User: Which surface of the target does this minibinder cover? The target is the RNA polymerase sigma factor TcsR from Paraclostridium sordellii.

Target: MSNLYESIRKYKCGYIEEILNILDMFDPLLNKFQRNSCYEDMKSELSLFMFNLIDNFPLEKDCFKEDKFIINYIYKALKNKFIQVNKLHQKIKSCESNIDIVALNNCDYSNLLSFVIFEDIIKDLTQNEKNIIRKIYLDRLRESEISRELNISRQAVNKTHLRALEKLKKLIN

Starting binder: SKLERHMEFVIRLIDLAIRKIIEIIDDDDGDMSEEEKIKEIIKLIRILIQLYIILALVQRKYQEEIANQ

Modelled complex:
């Protein structure tokens, strides 16, 4: 009964791999939406949408202590997203990607490639910002744990984390 | 195996997230304003960072399982 609530709580506390367990719980539904769509990446699209949905999930509401209300909330959100994406791609049915992204991702370079890409993404951050980002995303520490480890306030950890994200935003411009 | 399925699945999500970013950058005729493009790209980059971290974690667990067999 509380498995879904705990999975979302763990994800929001920094155990980001928990998203895979959440996605596994909805795998039958995601597969159904994929079968009912002509868009080959429908399951992937809905799965990426789940990241934002869980990030913004309002766990503080008392009704969500019961998994049945969480399931209904996620189902409705996924169904609405499915309808939106499906309408878009029914309009553009025969479109194929002209971008050769598959060739770039054809590498069998597990941990090293992932680490190199991660370090390149954060390369222009300050050392403090990199340290916080690595601790959150590589070491999977909660901000409270980082606060204790570095002997700084939790607010300082959060502020540094947000500054890092804002800098990454500017690099896109 | 479960870990292999997860690794393959995460790689597919990375591929799609990258393609979506490129599509937004290359969108000259779309409906999105520059502000909307920036917001969407930032969300995708945040997801990409998480996906690469998740992939590294799953790959490490997979290698540990192989070593223990």
């Amino acid at each position: 009964m509380s498995n879904l609530y705990e999975s979302i709580r763990k994800y929001k506390c920094g155990y980001i791999e928990e998203i895979l367990n959440i996605l596994d719980m909805f795998d039958p539904l995601l597969n159904k939406f994929q079968r009912n769509s002509c868009y080959e990446d429908m399951k992937s699209e809905l799965s990426l949408f789940m990241f934002n949905l869980i990030d913004n999930f309002p766990l503080e509401k008392d009704c969500f202590k019961e998994d049945k209300f969480i399931i209904n909330y996620i189902y409705k959100a996924l169904k609405n997203k499915f309808i939106q994406v499906n309408k878009l791609h029914q309009k553009i049915k025969s479109c194929e990607s002209n971008i050769d992204i598959v060739a770039l991702n054809n590498c069998d370079y597990s941990n090293l490639l992932s680490f190199v890409i991660f370090e390149d993404i954060i390369k222009d951050l300050t050392q403090n910002e990199k340290n916080i980002i690595r601790k959150i995303y590589l070491d999977r520490l909660r901000e409270s744990e980082i606060s204790r480890e570095l002997n700084i306030s939790r607010q300082a950890v959060n502020k540094t984390h947000l500054r890092a994200l804002e800098k990454l935003k500017k690099l896109i411009n | 195996s479960k870990l292999e399925r997860h690794m393959e699945f995460v790689i597919r999500l990375i591929d799609l997230a990258i393609r979506k970013i490129i599509e937004i950058i290359d969108d000259d005729d779309g409906d999105m304003s520059e502000e909307e493009k920036i917001k969407e790209i930032i969300k995708l980059i945040r997801i990409l960072i998480q996906l690469y971290i998740i992939l590294a974690l799953v790959q490490r667990k997979y290698q540990e399982e192989i070593a223990n067999q």

Model: Its two helices cover a mostly helical face, where the target's nonpolar I16, L20, L23, L48 and F51 lie among the acidic E17, D24, D41 and E45. All structures and outcomes here are computed, so experiments might show something different.

User: What does I11T do as a first step?

Model: The binder's I11, in helix 1, has no steady target contact. Computed binding goes down with threonine. It grazes the target's R140 and the pose shifts, costing the binder's L13, Q50 and L57 some packing, which may explain the drop.

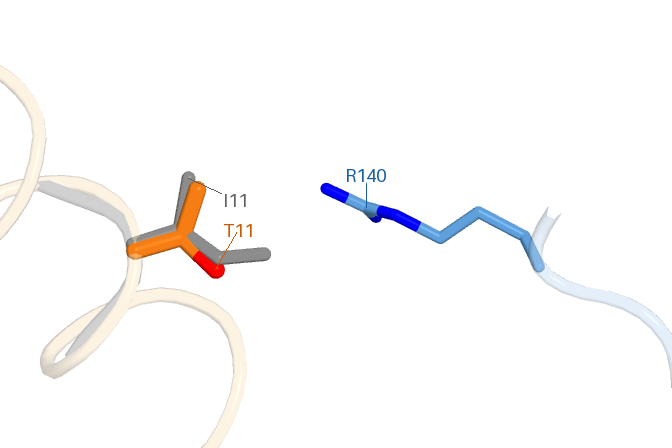
I11T near the target's R140, with the old side chain gray, the new one orange and target residues blue. In every panel, a dashed line is a polar contact in that particular model; the text goes by what most predictions agree on, which may be fewer bonds.

User: What about Q59Y?

Model: Q59, in helix 2, also lacks a steady partner. The substitution is expected to help slightly and enters the working design. The pose shifts, but tyrosine finds no lasting contact either, so the cause is unclear.

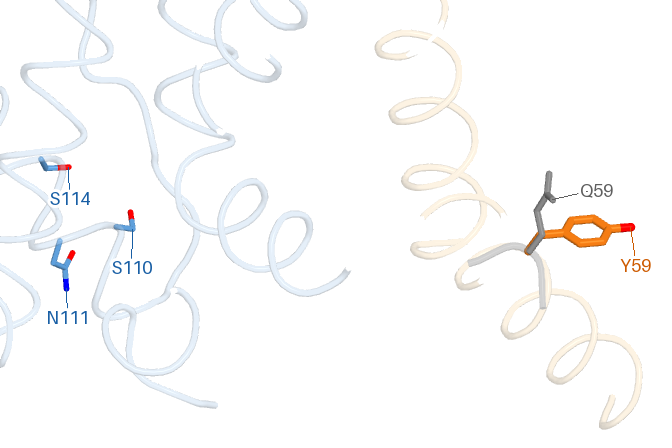
Q59Y with the target's S110, N111 and S114.

User: And H6N?

Model: H6, in helix 1, rests against the target's L20 and D24 and hydrogen-bonds to D24. Asparagine is predicted to destabilize the complex. In a shifted pose it keeps only L20, perhaps being too short to reach the acid.

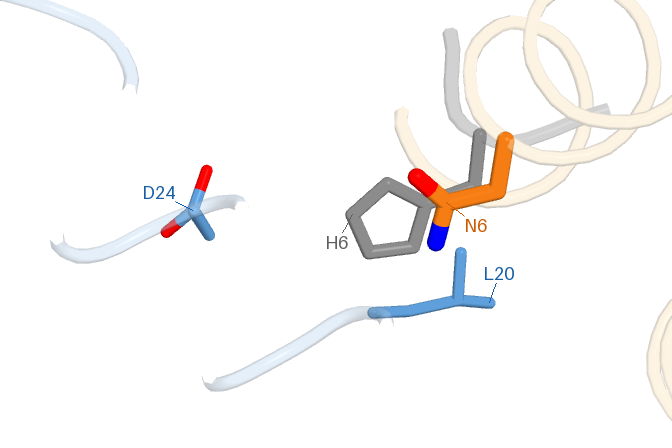
H6N beside the target's L20 and D24.

User: How does F9L fare?

Model: F9, in helix 1, lies against the target's L23 and S47. Computed binding goes up slightly, and the working design takes L9. Leucine only brushes those residues, while the binder's K20 gains contact with the target's L48. The ring seems dispensable.

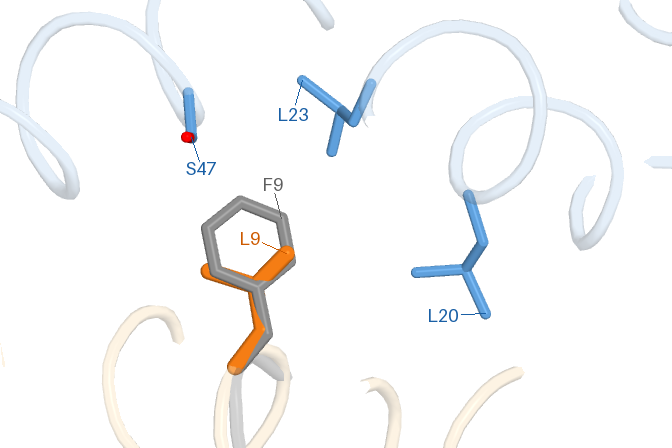
F9L with the target's L20, L23 and S47.

User: What happens with L57I?

Model: L57, in helix 2, leans on the target's E17. This substitution is expected to hurt, though with some doubt. Isoleucine still meets E17, so that contact offers no explanation; its branching near the backbone may suit a helix less well.

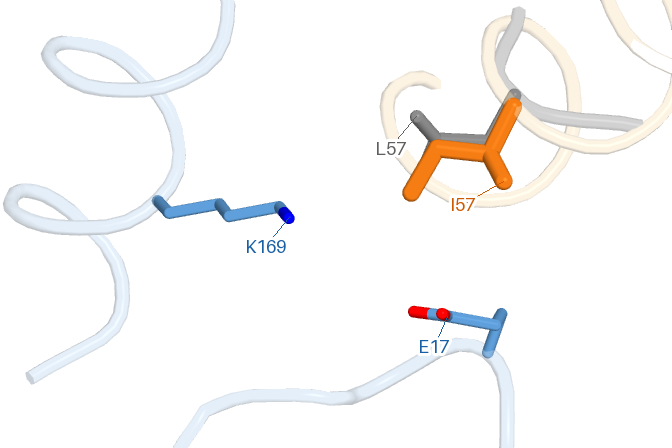
L57I with the target's E17 and K169.

User: And H6M/I53Q/K61R together?

Model: H6 touches the target's L20 and D24; in helix 2, I53 touches the target's I16 and K61 has no steady partner. Computed binding goes down sharply. The pose shifts, and both M6 and the binder's R5 lose D24. Q53 sets a polar group against nonpolar I16, while R61 forms a salt bridge with the target's E17. Either of the first two substitutions could be costly, but this step cannot separate them.

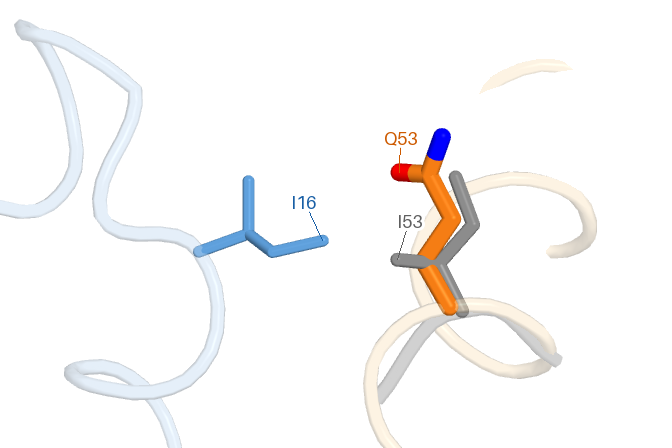
I53Q beside the target's I16.

User: What about E8A/Q50K/K61R?

Model: E8, in helix 1, and K61 make no steady contact. Q50, in helix 2, hydrogen-bonds to the target's Y11 and lies against I16 and F51. The combination is predicted to stabilize the complex, and all three join the working design. K50 keeps those contacts and adds a salt bridge to the target's D55, while R61 pairs with E17. Positive charge plausibly suits this acidic surface, though no single substitution can be credited.

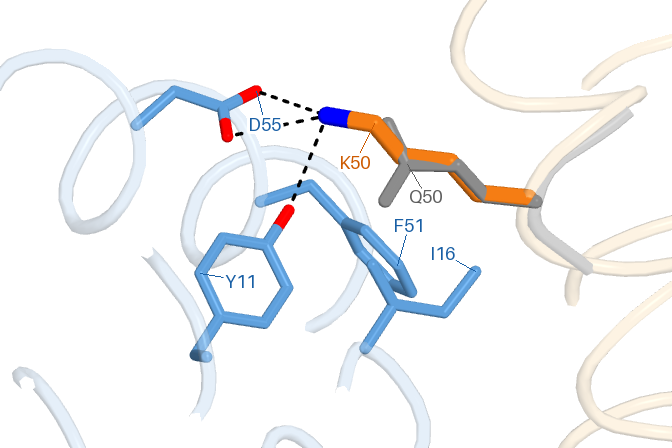
Q50K among the target's Y11, I16, F51 and D55.

User: What does L51S do?

Model: The binder's L51, in helix 2, sits against the target's F51. With serine, computed binding goes down. The small polar side chain hardly reaches the ring, probably leaving it less well covered.

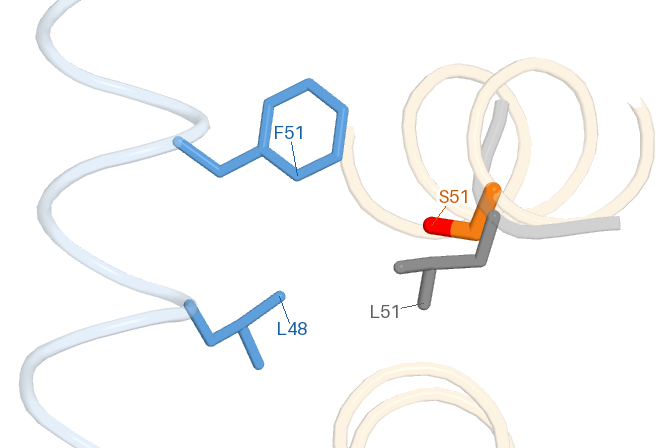
L51S with the target's L48 and F51.

User: And L13Q?

Model: L13, in helix 1, nestles among the target's S44, S47 and L48. Glutamine is expected to hurt badly. It retains only S47, and new polar contacts from the binder's R12 apparently cannot make up for the lost packing.

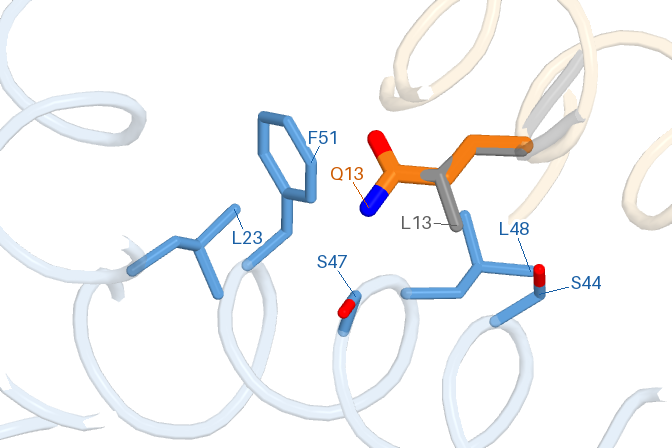
L13Q with the target's L23, S44, S47, L48 and F51.

User: How about L13K at the same position?

Model: It replaces the same leucine against the target's S44, S47 and L48, and is predicted to destabilize the complex greatly. No reliable pose emerges, so its contacts are unknown. Together with glutamine, it suggests that this site needs a nonpolar side chain.

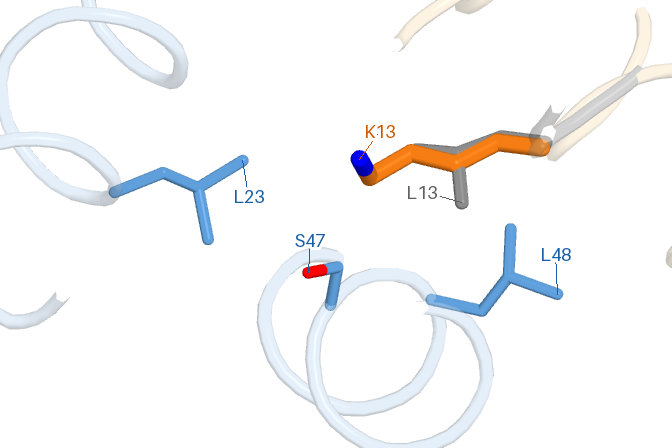
L13K with the target's L23, S47 and L48.

User: What if L9F restores the phenylalanine?

Model: L9 only skims the target's L20, L23 and S47. Computed binding is essentially unchanged, so the working design keeps leucine. The ring sits more fully against L23 and S47, but both steps at this position suggest that the choice matters little.

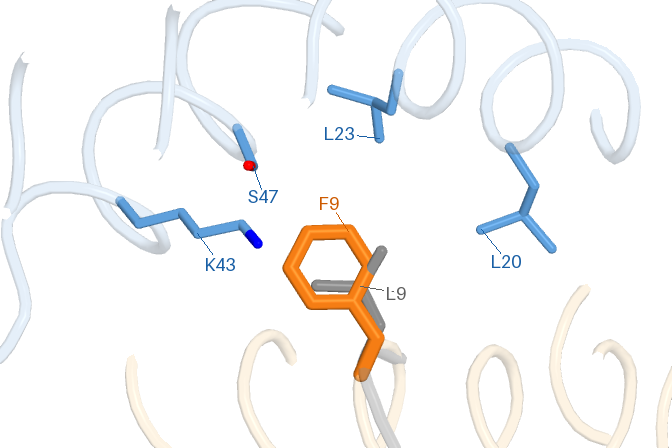
L9F with the target's L20, L23, K43 and S47.

User: What comes of H6M/A17S/Q63A?

Model: H6 meets the target's L20 and D24, A17 in helix 1 grazes L48, and Q63 in helix 2 has no steady partner. Computed binding goes down a long way. S17 and A63 change little in their own contacts, but M6 keeps only L20, and the binder's R5 loses its salt bridge to D24, although K2 gains one. Disruption around D24 is a plausible cause, but is not isolated here.

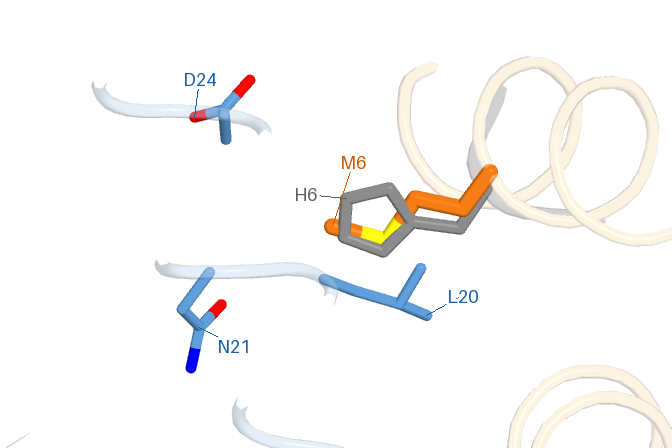
H6M with the target's L20, N21 and D24.

User: And I54Y?

Model: I54, in helix 2, fits among the target's I16, E17, L20 and F51. Tyrosine is predicted to destabilize the complex severely. The pose is too uncertain to interpret, but a large ring with a hydroxyl may not fit this mostly nonpolar spot.

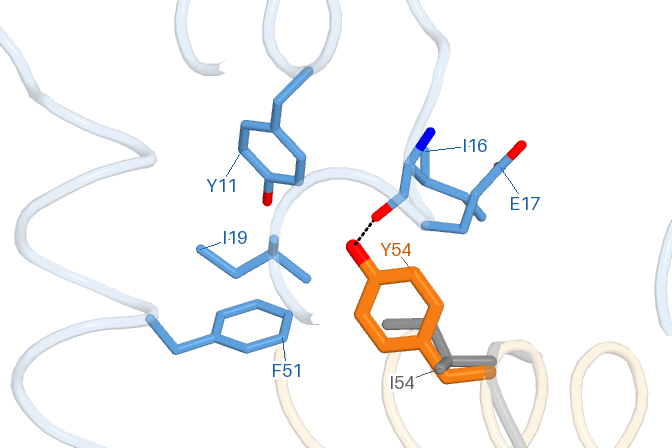
I54Y with the target's Y11, I16, E17, I19 and F51.

User: What does I47R do?

Model: I47, in helix 2, contacts the target's F51. Computed binding probably goes down. In a shifted pose, arginine lies on the target's L48 and hydrogen-bonds to N52, while both it and the binder's K50 leave F51. Losing that ring may outweigh the new contacts.

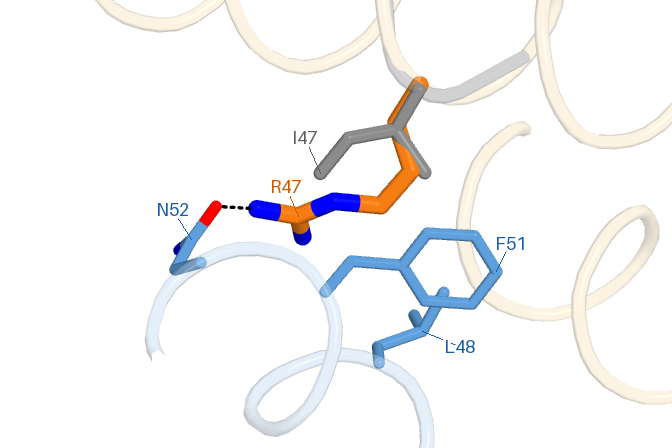
I47R with the target's L48, F51 and N52.

User: How about H6M/V10A/L57I?

Model: H6 engages the target's L20 and D24, V10 in helix 1 brushes L20, and L57 touches E17. The set is expected to hurt greatly. I57 keeps E17, A10 has no steady contact, and M6 and the binder's R5 again lose D24. Blame cannot be divided, but every step replacing H6 loses its hydrogen bond and lowers computed binding, which suggests that the bond matters.

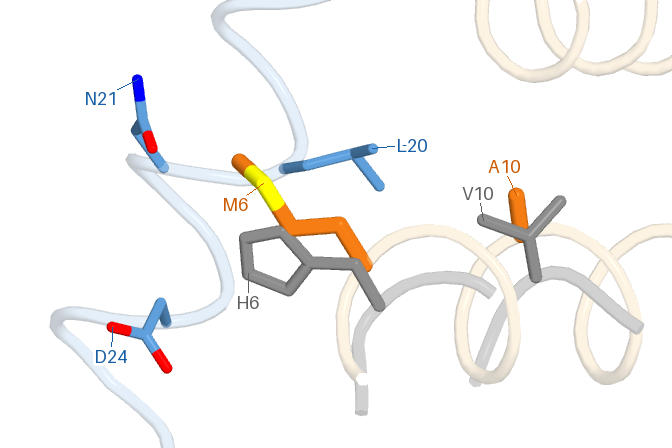
H6M/V10A with the target's L20, N21 and D24.

User: Which design is best overall?

Model: The working design carrying E8A/F9L/Q50K/Q59Y/K61R. Its computed binding is far above that of the starting binder, and its interface is predicted with confidence.

Final binder: SKLERHMALVIRLIDLAIRKIIEIIDDDDGDMSEEEKIKEIIKLIRILIKLYIILALVYRRYQEEIANQ

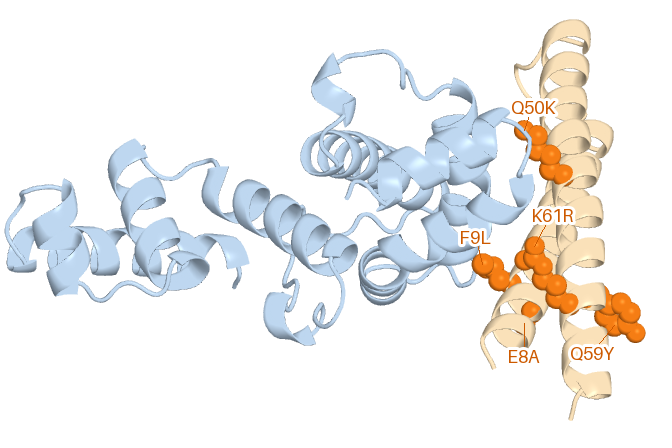
The whole final complex, with the target pale blue, the binder pale orange and the side chains that differ from the start as orange spheres.

User: So what does this target want from a binder?

Model: The predictions favor a nonpolar center with polar and positive groups around it. In the center, they favor the binder's L13 against the target's S44, S47 and L48, a compact I54 among I16, E17, L20 and F51, and nonpolar side chains at binder position 51 and probably 47 to cover the target's F51.

Around that, they favor keeping the binder's H6 hydrogen-bonded to the target's D24. The best design also pairs its R5, R19, K20, K50 and R61 with the target's D24, D41, E45, D55 and E17, respectively, although no step tests any of these salt bridges alone. Binder position 9 accepts leucine or phenylalanine, and position 57 probably prefers leucine to isoleucine.

The predictions argue against polar or charged residues in the binder's center, a bulky ring at position 54, and giving up the contacts with D24. They also suggest care at positions with no steady contact, since I11T and Q59Y both move the pose and change computed binding.